# Reading a nanobody's interface with a PglD N-terminal domain-containing protein

The starting design is a 122-residue nanobody: EVQLQASGGGFVQPGGSLRLSCAASGSIFSKHPMGWFRQAPGKEREFVSAIRAKDGSKSYYADSVKGRFTISRDNSKNTVYLQMNSLRAEDTATYYCAPLKSSEEYDEEYYWGQGTQVTVSS

Its target is a PglD N-terminal domain-containing protein from Actinomycetes, or possibly one domain of it: MTAAPLVTVGAAGFGRELLDVVDAVNKASAETVWELTGVLDDAPSDSDLDNIDRRGLPFLGPVEPWVASHSSTHFAVGVGSPSVRRRLARLFEHHGHRPATVCHPTATFGFDAVCAPGTVICAGVQISTNVHLGPHTHVNPNATIGHDSVLGAYVSVNPGAVISGACDLEEACLIGAGAVVLQGLRIGAEAIVGAAACVTGPVDPGSVVKGVPAR

Computed backbone of the complex, before any changes:
């Protein structure tokens, strides 16, 4: 068995955190799972490029020229913005590339938890019983997802956020670092919950809520 | 909006050399890594090389050109260069320069400009 080739998108901070998750998966496995072939980024800073160089990984240039001139690779999108991640994932899939699902070995999963293709689960994440994660949803370090919660595609759960039980997080919403979403709530598509907010009622699609209580 | 003008293309035999240049106007040149790209007939545009914005000693190359091509920049002239040595038939393409800059869909088409033709044939 040979490791599957994997290209990642994003040379900035979250993209490099994704590389750490991939490294942890490989270290925890009896055999190497992913062969990192390089990093794509449309707009890297010089600092981003230096950080990739120090990892010994090639910078492969902007995304679209690469995905159009290559075929049948696995990819992971290391970009925190839900809308940007959605656009990039669709570009890869349109050209026949396959999403990688990458889960840190320290993450925990309850019974019947489901992760759709393209999910990224970072270190220290706890996913409770009967949770469903949609495609390309990212759960950042130390976040907790409560029982029976359903997350749509392209959701971002930022570090340390707490999603209580039976929540419905619709496509491409973003939950800010350290935010708390109380039990049984719906977070509408593309909504943004600010860092450290406490959400006590439903959040309308496309809205931005902040504070304790969030409004 | 900034337009990039690539020049220096031409006809050359296999094993030959060419030097491309690309002058920019505006302030974008000094703030972004600059890249060279190429597009052969019937193929998609592909990445060739890039050079950092403030430290021109660091550069990046596609595997297909590594060791044969060298990118450089002259910030006093807002110009980036591509020295192409040991040219092969597979290097035949229109060559473009562009900043590595995130933009909306339409801005990327706007930045490509006309390019310069390189033809490598015996």
């Amino acid at each position: 068995m040979t490791a599957a080739p994997l290209v990642t998108v994003g040379a900035a901070g979250f993209g490099r955190e994704l590389l750490d998750v991939v490294d942890a998966v490989n270290k925890a496995s009896a055999e190497t799972v992913w062969e990192l072939t390089g990093v794509l980024d449309d707009a890297p800073s010089d600092s981003d490029l230096d950080n990739i160089d120090r990892r010994g990984l090639p910078f492969l240039g902007p995304v679209e020229p690469w995905v159009a001139s290559h075929s049948s690779t696995h990819f992971a999108v290391g970009v925190g913005s839900p809308s940007v991640r959605r656009r990039l994932a669709r570009l890869f899939e349109h050209h026949g590339h396959r999403p990688a699902t990458v889960c840190h070995p320290t993450a925990t999963f309850g019974f019947d938890a489901v992760c759709a293709p393209g999910t990224v689960i970072c270190a220290g994440v706890q996913i409770s019983t009967n949770v469903h994660l949609g495609p390309h949803t990212h759960v950042n370090p130390n976040a907790t997802i409560g029982h029976d919660s359903v997350l749509g595609a392209y959701v971002s759960v930022n570090p340390g956020a707490v999603i209580s039980g039976a929540c419905d997080l619709e496509e491409a919403c973003l939950i800010g670092a350290g935010a708390v979403v109380l039990q049984g709530l719906r977070i509408g598509a593309e909504a943004i919950v600010g860092a450290a907010a406490c959400v006590t009622g439903p959040v309308d699609p496309g809205s931005v809520v902040k504070g304790v209580p969030a409004r | 909006e900034v337009q990039l003008q690539a020049s220096g293309g031409g006809f050359v035999q296999p094993g030959g050399s060419l030097r491309l240049s690309c002058a920019a106007s505006g302030s974008i040149f000094s703030k972004h890594p600059m890249g060279w790209f190429r597009q052969a007939p019937g193929k998609e545009r592909e990445f060739v090389s890039a050079i950092r914005a403030k430290d021109g000693s660091k550069s990046y190359y596609a595997d297909s050109v590594k060791g044969r091509f060298t990118i450089s920049r002259d910030n006093s002239k807002n110009t980036v260069y591509l020295q192409m040595n040991s040219l092969r038939a597979e290097d035949t393409a229109t060559y473009y320069c562009a900043p590595l800059k995130s933009s909306e869909e339409y801005d990327e088409e706007y930045y490509w400009g006309q390019g310069t033709q390189v033809t490598v044939s015996s």

Every structure here is a computer model, and every effect on binding is predicted from those models rather than measured. Residues are numbered sequentially along each chain, not by an antibody scheme.

The binder's CDR2 faces an acidic helical stretch of the target. Binder R52 forms salt bridges with target D50 and D53, while the backbones of binder A53 and K54 hydrogen-bond to target D46. In CDR3, L100 rests against target P44, F59 and P62, and binder K101 shares a backbone hydrogen bond with target D42.

The framework also takes part. Its F37 meets target P62 and P65, its E44 touches target A68, and its F47 covers target L60, G61 and P62. Binder Y60 lies against target L49, D53 and F59 and hydrogen-bonds to that aspartate.

Each mutant is made from the parent sequence, meaning the best design so far, and compared with it.

## A50W

Binder A50, in CDR2, only grazes target F59. What happens when it becomes tryptophan?

The mutant comes out far behind in the prediction and is dropped. It cannot be placed reliably on the target, perhaps because the space beside target F59 admits a methyl group but not a bulky indole ring.

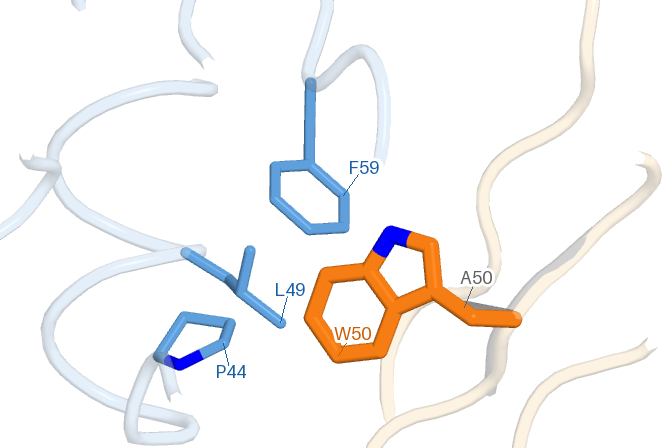
A50W is laid onto the parent's pose near target P44, L49 and F59, with the old side chain gray, the new one orange and target residues blue. Throughout, dashed lines are the polar contacts of just the one model drawn; some don't hold up in repeat predictions, and the text doesn't count them.

## L100Y/S102V

Binder L100 sits against target P44, F59 and P62, while binder S102 brushes target D42 and A43. How do tyrosine at 100 and valine at 102 fare?

The predicted effect is strongly negative, so the parent sequence stays. No dependable binding arrangement emerges. Tyrosine may be too long and rigid for the leucine's nonpolar site, though this mutant cannot separate the two substitutions.

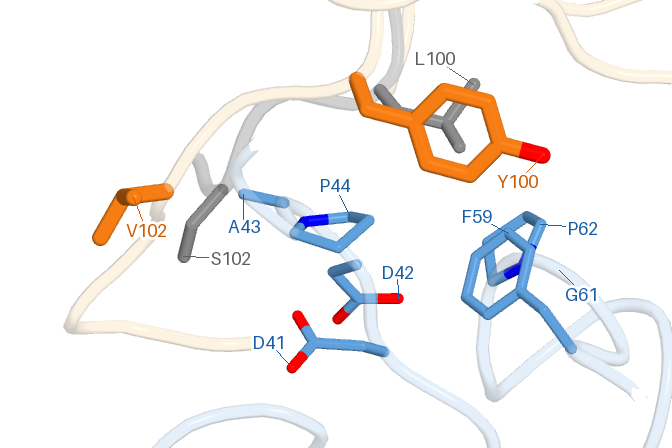
L100Y/S102V is shown with target D41, D42, A43, P44, F59, G61 and P62.

## R52K/Y110D

Binder R52 lies along target D46, L49 and D50 and pairs its charge with target D50 and D53. Binder Y110, in CDR3, has no lasting target contact. What follows from lysine at 52 and aspartate at 110?

This mutant comes out ahead in the prediction and becomes the parent sequence. Binder K52 keeps the contact with target D46 and the salt bridge to D50, but not the bridge to target D53, which binder K58 now touches. Binder D110 makes no steady contact either. The contacts do not readily explain the gain, and either substitution could be responsible.

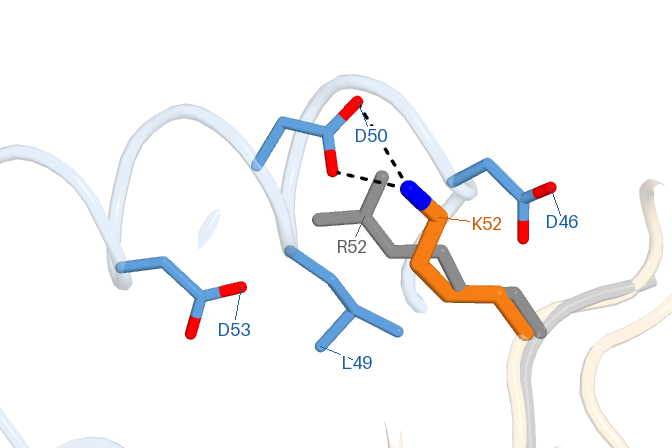
R52K is shown with target D46, L49, D50 and D53.

## P33N/A53G

Binder P33, in CDR1, leans on target L49, and the backbone of binder A53 bonds to target D46. What do asparagine at 33 and glycine at 53 do?

They leave the mutant far behind in the prediction, and neither is kept. Its placement on the target is uncertain. Both substitutions give the backbone more freedom, so the loops may hold their binding shape less well.

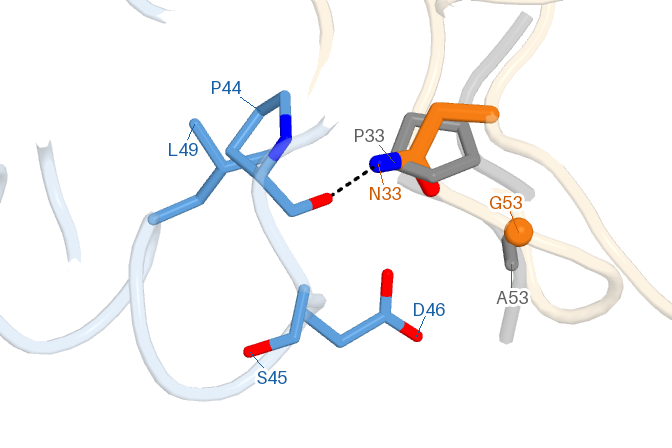
P33N/A53G is shown with target P44, S45, D46 and L49.

## K52R/E104S

Binder K52 touches target D46 and bridges to D50, while binder E104, in CDR3, forms a salt bridge with target R87. How does restoring arginine at 52, with serine at 104, compare?

The predicted effect is negative, and the parent sequence stands. Binder R52 regains target L49 and the bridge to D53, but binder S104 has no steady partner, and binder F47 loses target P62. Binder S103 now touches target D42 and hydrogen-bonds to R87, and binder Y106 bonds to the backbone of target D42. Losing the charge pair with target R87 may outweigh these additions, although the arginine could also contribute.

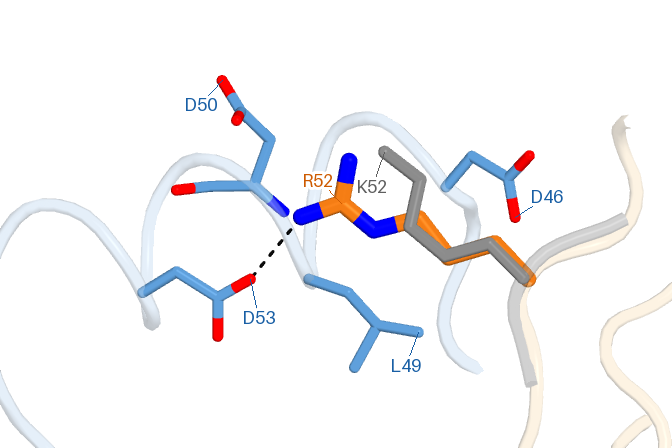
K52R is shown with target D46, L49, D50 and D53.

## K101V

Binder K101 holds target D42 through a hydrogen bond between their backbones. What does valine do here?

Valine comes out ahead in the prediction, and K101V joins the parent sequence. The hydrogen bond, which needs no particular side chain, remains, so the contacts leave the gain unexplained. One possibility is that β-branched valine favors an extended backbone and steadies this part of CDR3.

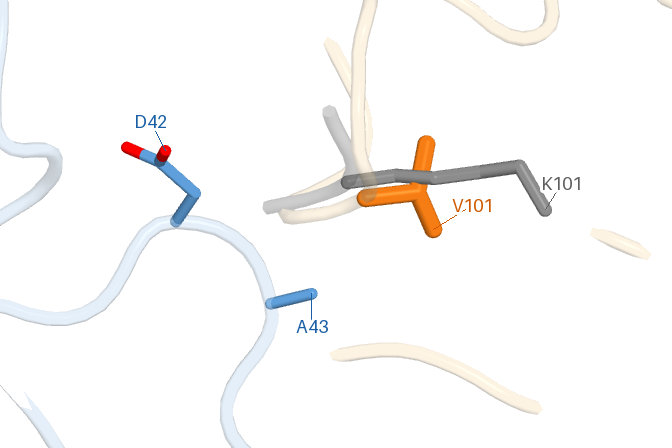
K101V is shown with target D42 and A43.

## K52Y

In the current parent sequence, binder K52 rests against target D46 and L49 and bridges to D50. How does tyrosine compare?

The predicted effect is large and negative, so lysine stays. Binder Y52 lies against target D46, L49 and D50 and bonds to the D50 backbone, but cannot form a salt bridge. Binder K58 takes up a bridge to target D50, binder F47 reaches target F59, and binder Y60 trades its hydrogen bond with target D53 for one to the L49 backbone. These new contacts apparently cannot replace a positive charge at 52 among the target's aspartates.

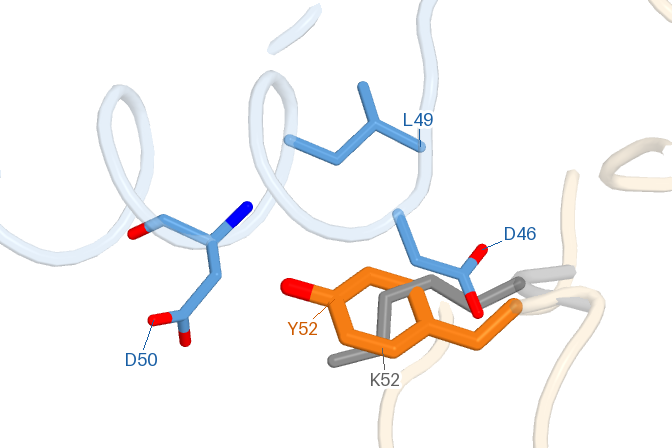
K52Y is shown with target D46, L49 and D50.

## A53G/L100I

Binder A53 bonds through its backbone to target D46, and binder L100 spans target P44, F59 and P62. What comes of glycine at 53 and isoleucine at 100?

The pair comes out far behind in the prediction and is discarded. Binder G53 keeps the backbone bond, while binder I100 retains target P44 and F59 but loses P62. Isoleucine branches closer to the backbone than leucine and may fit this patch poorly, though glycine's flexibility could also be costly.

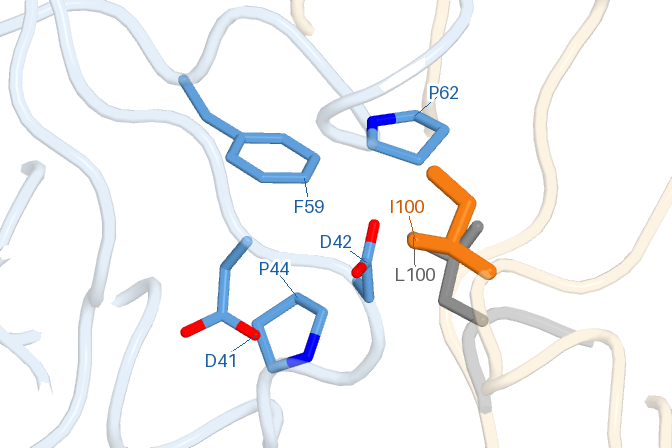
L100I is shown with target D41, D42, P44, F59 and P62.

## K52M

Binder K52 contacts target D46 and L49, and its charged tip pairs with target D50. What if methionine takes its place?

The mutant falls far behind in the prediction and is set aside, with no convincing placement on the target. Methionine resembles lysine in length and flexibility but is neutral. Together with the tyrosine result, this suggests that position 52 needs its charge.

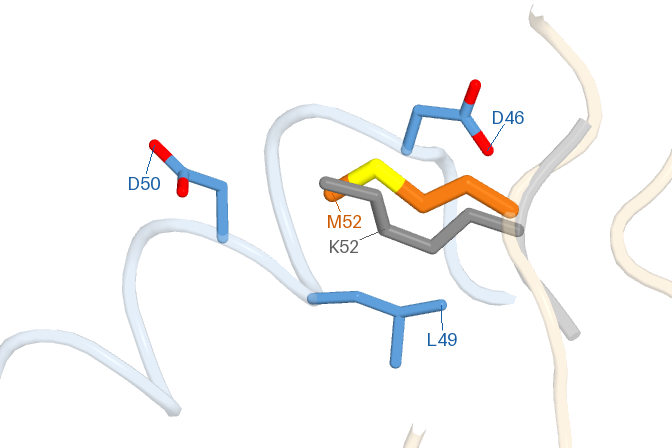
K52M is shown with target D46, L49 and D50.

## P33Y/K52R

Binder P33 and K52 both touch target L49, and the lysine also meets target D46 and bridges to D50. How do tyrosine at 33 and arginine at 52 fare?

Their predicted effect is strongly negative, leaving the parent sequence unchanged. The complex cannot be modelled with confidence. Since arginine at 52 has docked in earlier designs, crowding by the tyrosine is the likelier cause, though it is not tested alone.

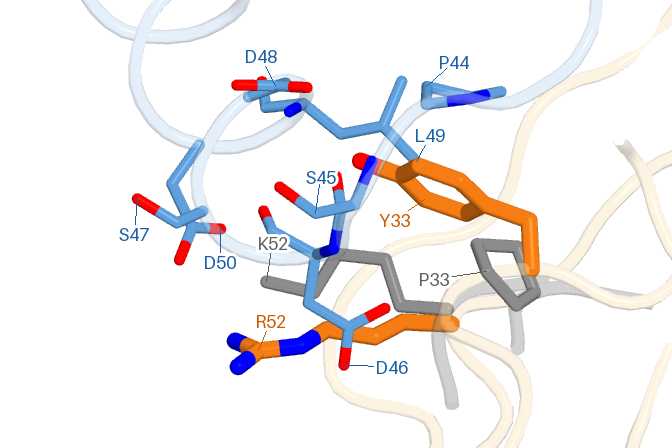
P33Y/K52R is laid onto the parent's pose near target P44, S45, D46, S47, D48, L49 and D50.

## P33F

The compact ring of binder P33 sits against target L49. What happens when phenylalanine replaces it as the only substitution?

This mutant comes out far behind in the prediction, and proline is retained. The binder adopts a different pose, with its F33 against target D42, F59, G61 and P62. The aromatic ring probably does not fit the original arrangement, and the contacts it finds elsewhere seem not to compensate.

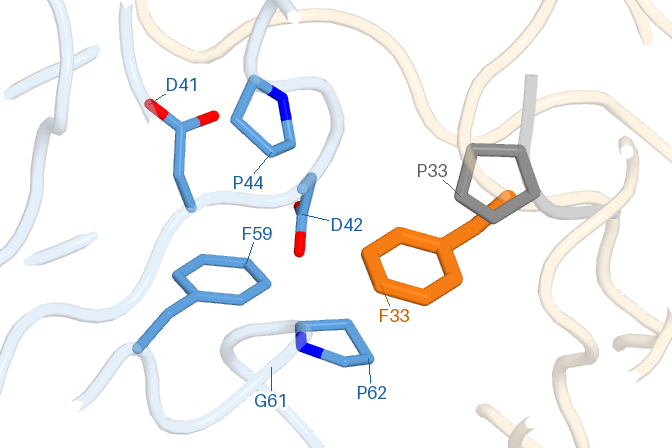
P33F is shown with the parent laid onto the new pose, near target D41, D42, P44, F59, G61 and P62.

## L100Y

Binder L100 occupies the patch formed by target P44, F59 and P62. How does tyrosine do when binder S102 is left alone?

The predicted effect is negative by a wide margin, so leucine stays. No reliable pose is found, showing that L100Y can upset the modelled complex without S102V. As the isoleucine mutant also hints, the patch seems to select for leucine's shape.

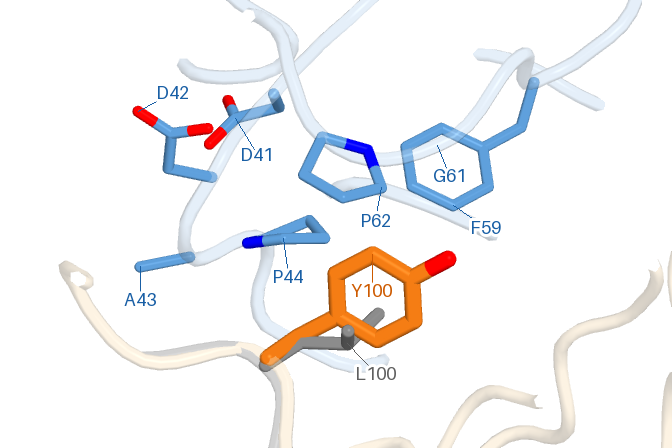
L100Y is shown with target D41, D42, A43, P44, F59, G61 and P62.

## P33K/K58R

Binder P33 touches target L49, and binder K58, in CDR2, touches target D53. What do lysine at 33 and arginine at 58 bring to this acidic region?

They put the mutant far behind in the prediction and are not carried forward. Its position on the target is unresolved. The arginine's share is unknown, but every mutant that replaces binder P33 has fared badly, suggesting that a compact, rigid residue suits this spot better than added charge.

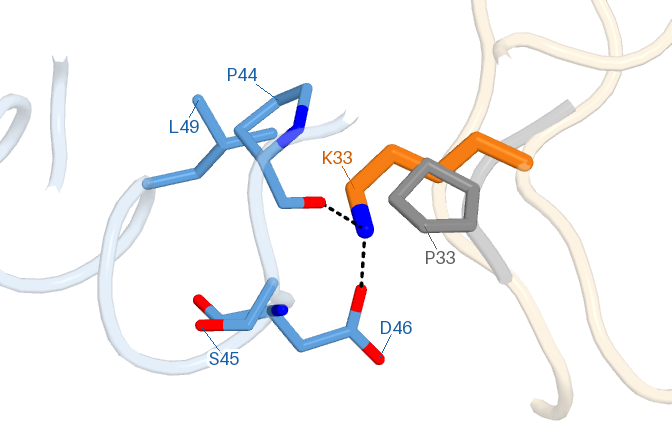
P33K is shown with target P44, S45, D46 and L49.

## K52R/A53N

Binder K52 meets target D46 and L49 and bridges to D50, while binder A53 bonds through its backbone to target D46. What results from arginine at 52 and asparagine at 53?

A large negative effect is predicted, and the parent sequence holds. Binder R52 keeps the lysine's contacts and also lies against target D50, and binder N53 preserves the backbone bond. The contacts therefore do not account for the loss, which might instead reflect strain from larger neighboring side chains.

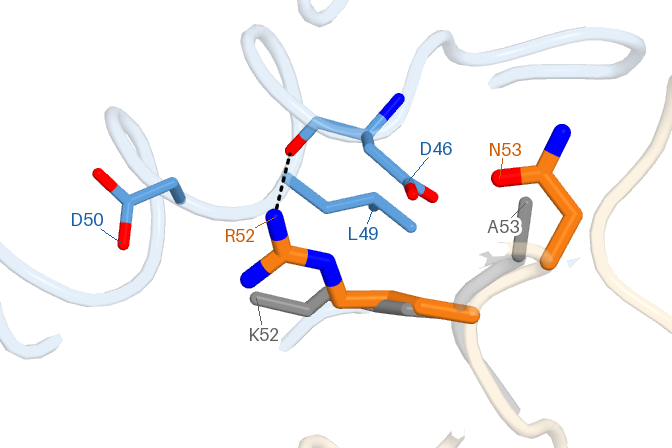
K52R/A53N is shown with target D46, L49 and D50.

## S102N/S103R

In CDR3, binder S102 lightly touches target D42 and A43, and binder S103 has no steady partner. How do asparagine at 102 and arginine at 103 compare?

The mutant comes out ahead in the prediction, and both substitutions are kept. Binder N102 still only skims target D42 and A43, whereas binder R103 forms a salt bridge with target E64. Arginine's reach to this carboxylate is a plausible source of the gain, though neither substitution is tested alone.

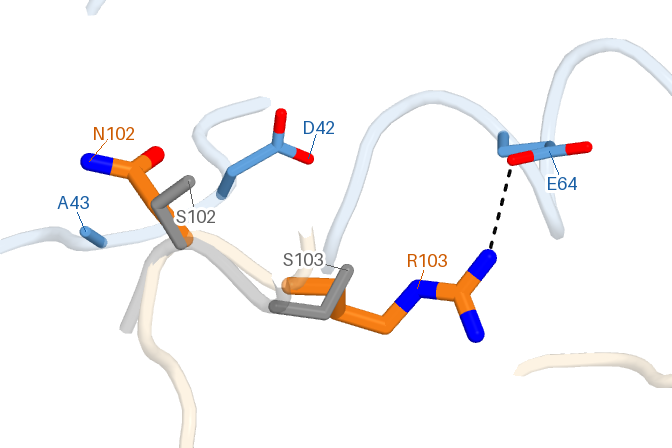
S102N/S103R is shown with target D42, A43 and E64.

## R52K/K101V/S102N/S103R/Y110D

The best design overall carries these substitutions: EVQLQASGGGFVQPGGSLRLSCAASGSIFSKHPMGWFRQAPGKEREFVSAIKAKDGSKSYYADSVKGRFTISRDNSKNTVYLQMNSLRAEDTATYYCAPLVNREEYDEEDYWGQGTQVTVSS

It comes out far ahead of the starting design in the prediction, and its interface is modelled with confidence.

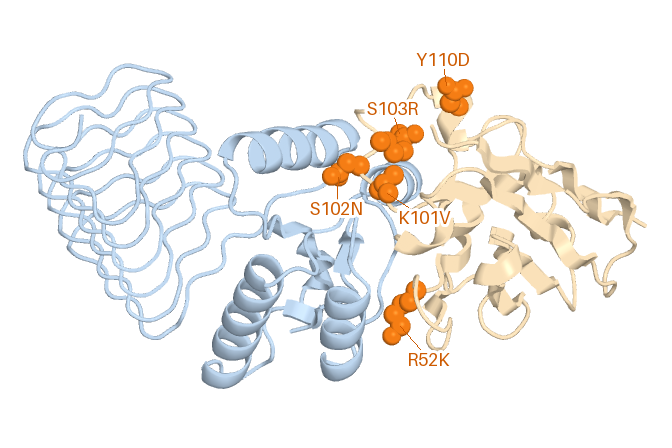
The final complex shows the target in pale blue and the binder in pale orange, with side chains that differ from the start as orange spheres.

## What this target wants from a binder

The predictions favor charges placed opposite specific partners. Binder position 52 appears to need a positive side chain for target D50, with lysine in the best design. In CDR3, that design pairs binder R103 with target E64 and binder E104 with target R87.

They also favor closely fitted nonpolar contacts: binder P33 against target L49, and binder L100 against target P44, F59 and P62. The framework aromatics F37, F47 and Y60 extend this surface, although they are never substituted. Backbone hydrogen bonds tie binder A53 and K54 to target D46, and binder position 101, where valine is preferred to lysine, to target D42.

The predictions argue against aromatic bulk at binder positions 33, 50 and 100, and against neutral residues at 52. Replacing binder A53 or E104 also looks unfavorable, though that evidence comes only from paired substitutions.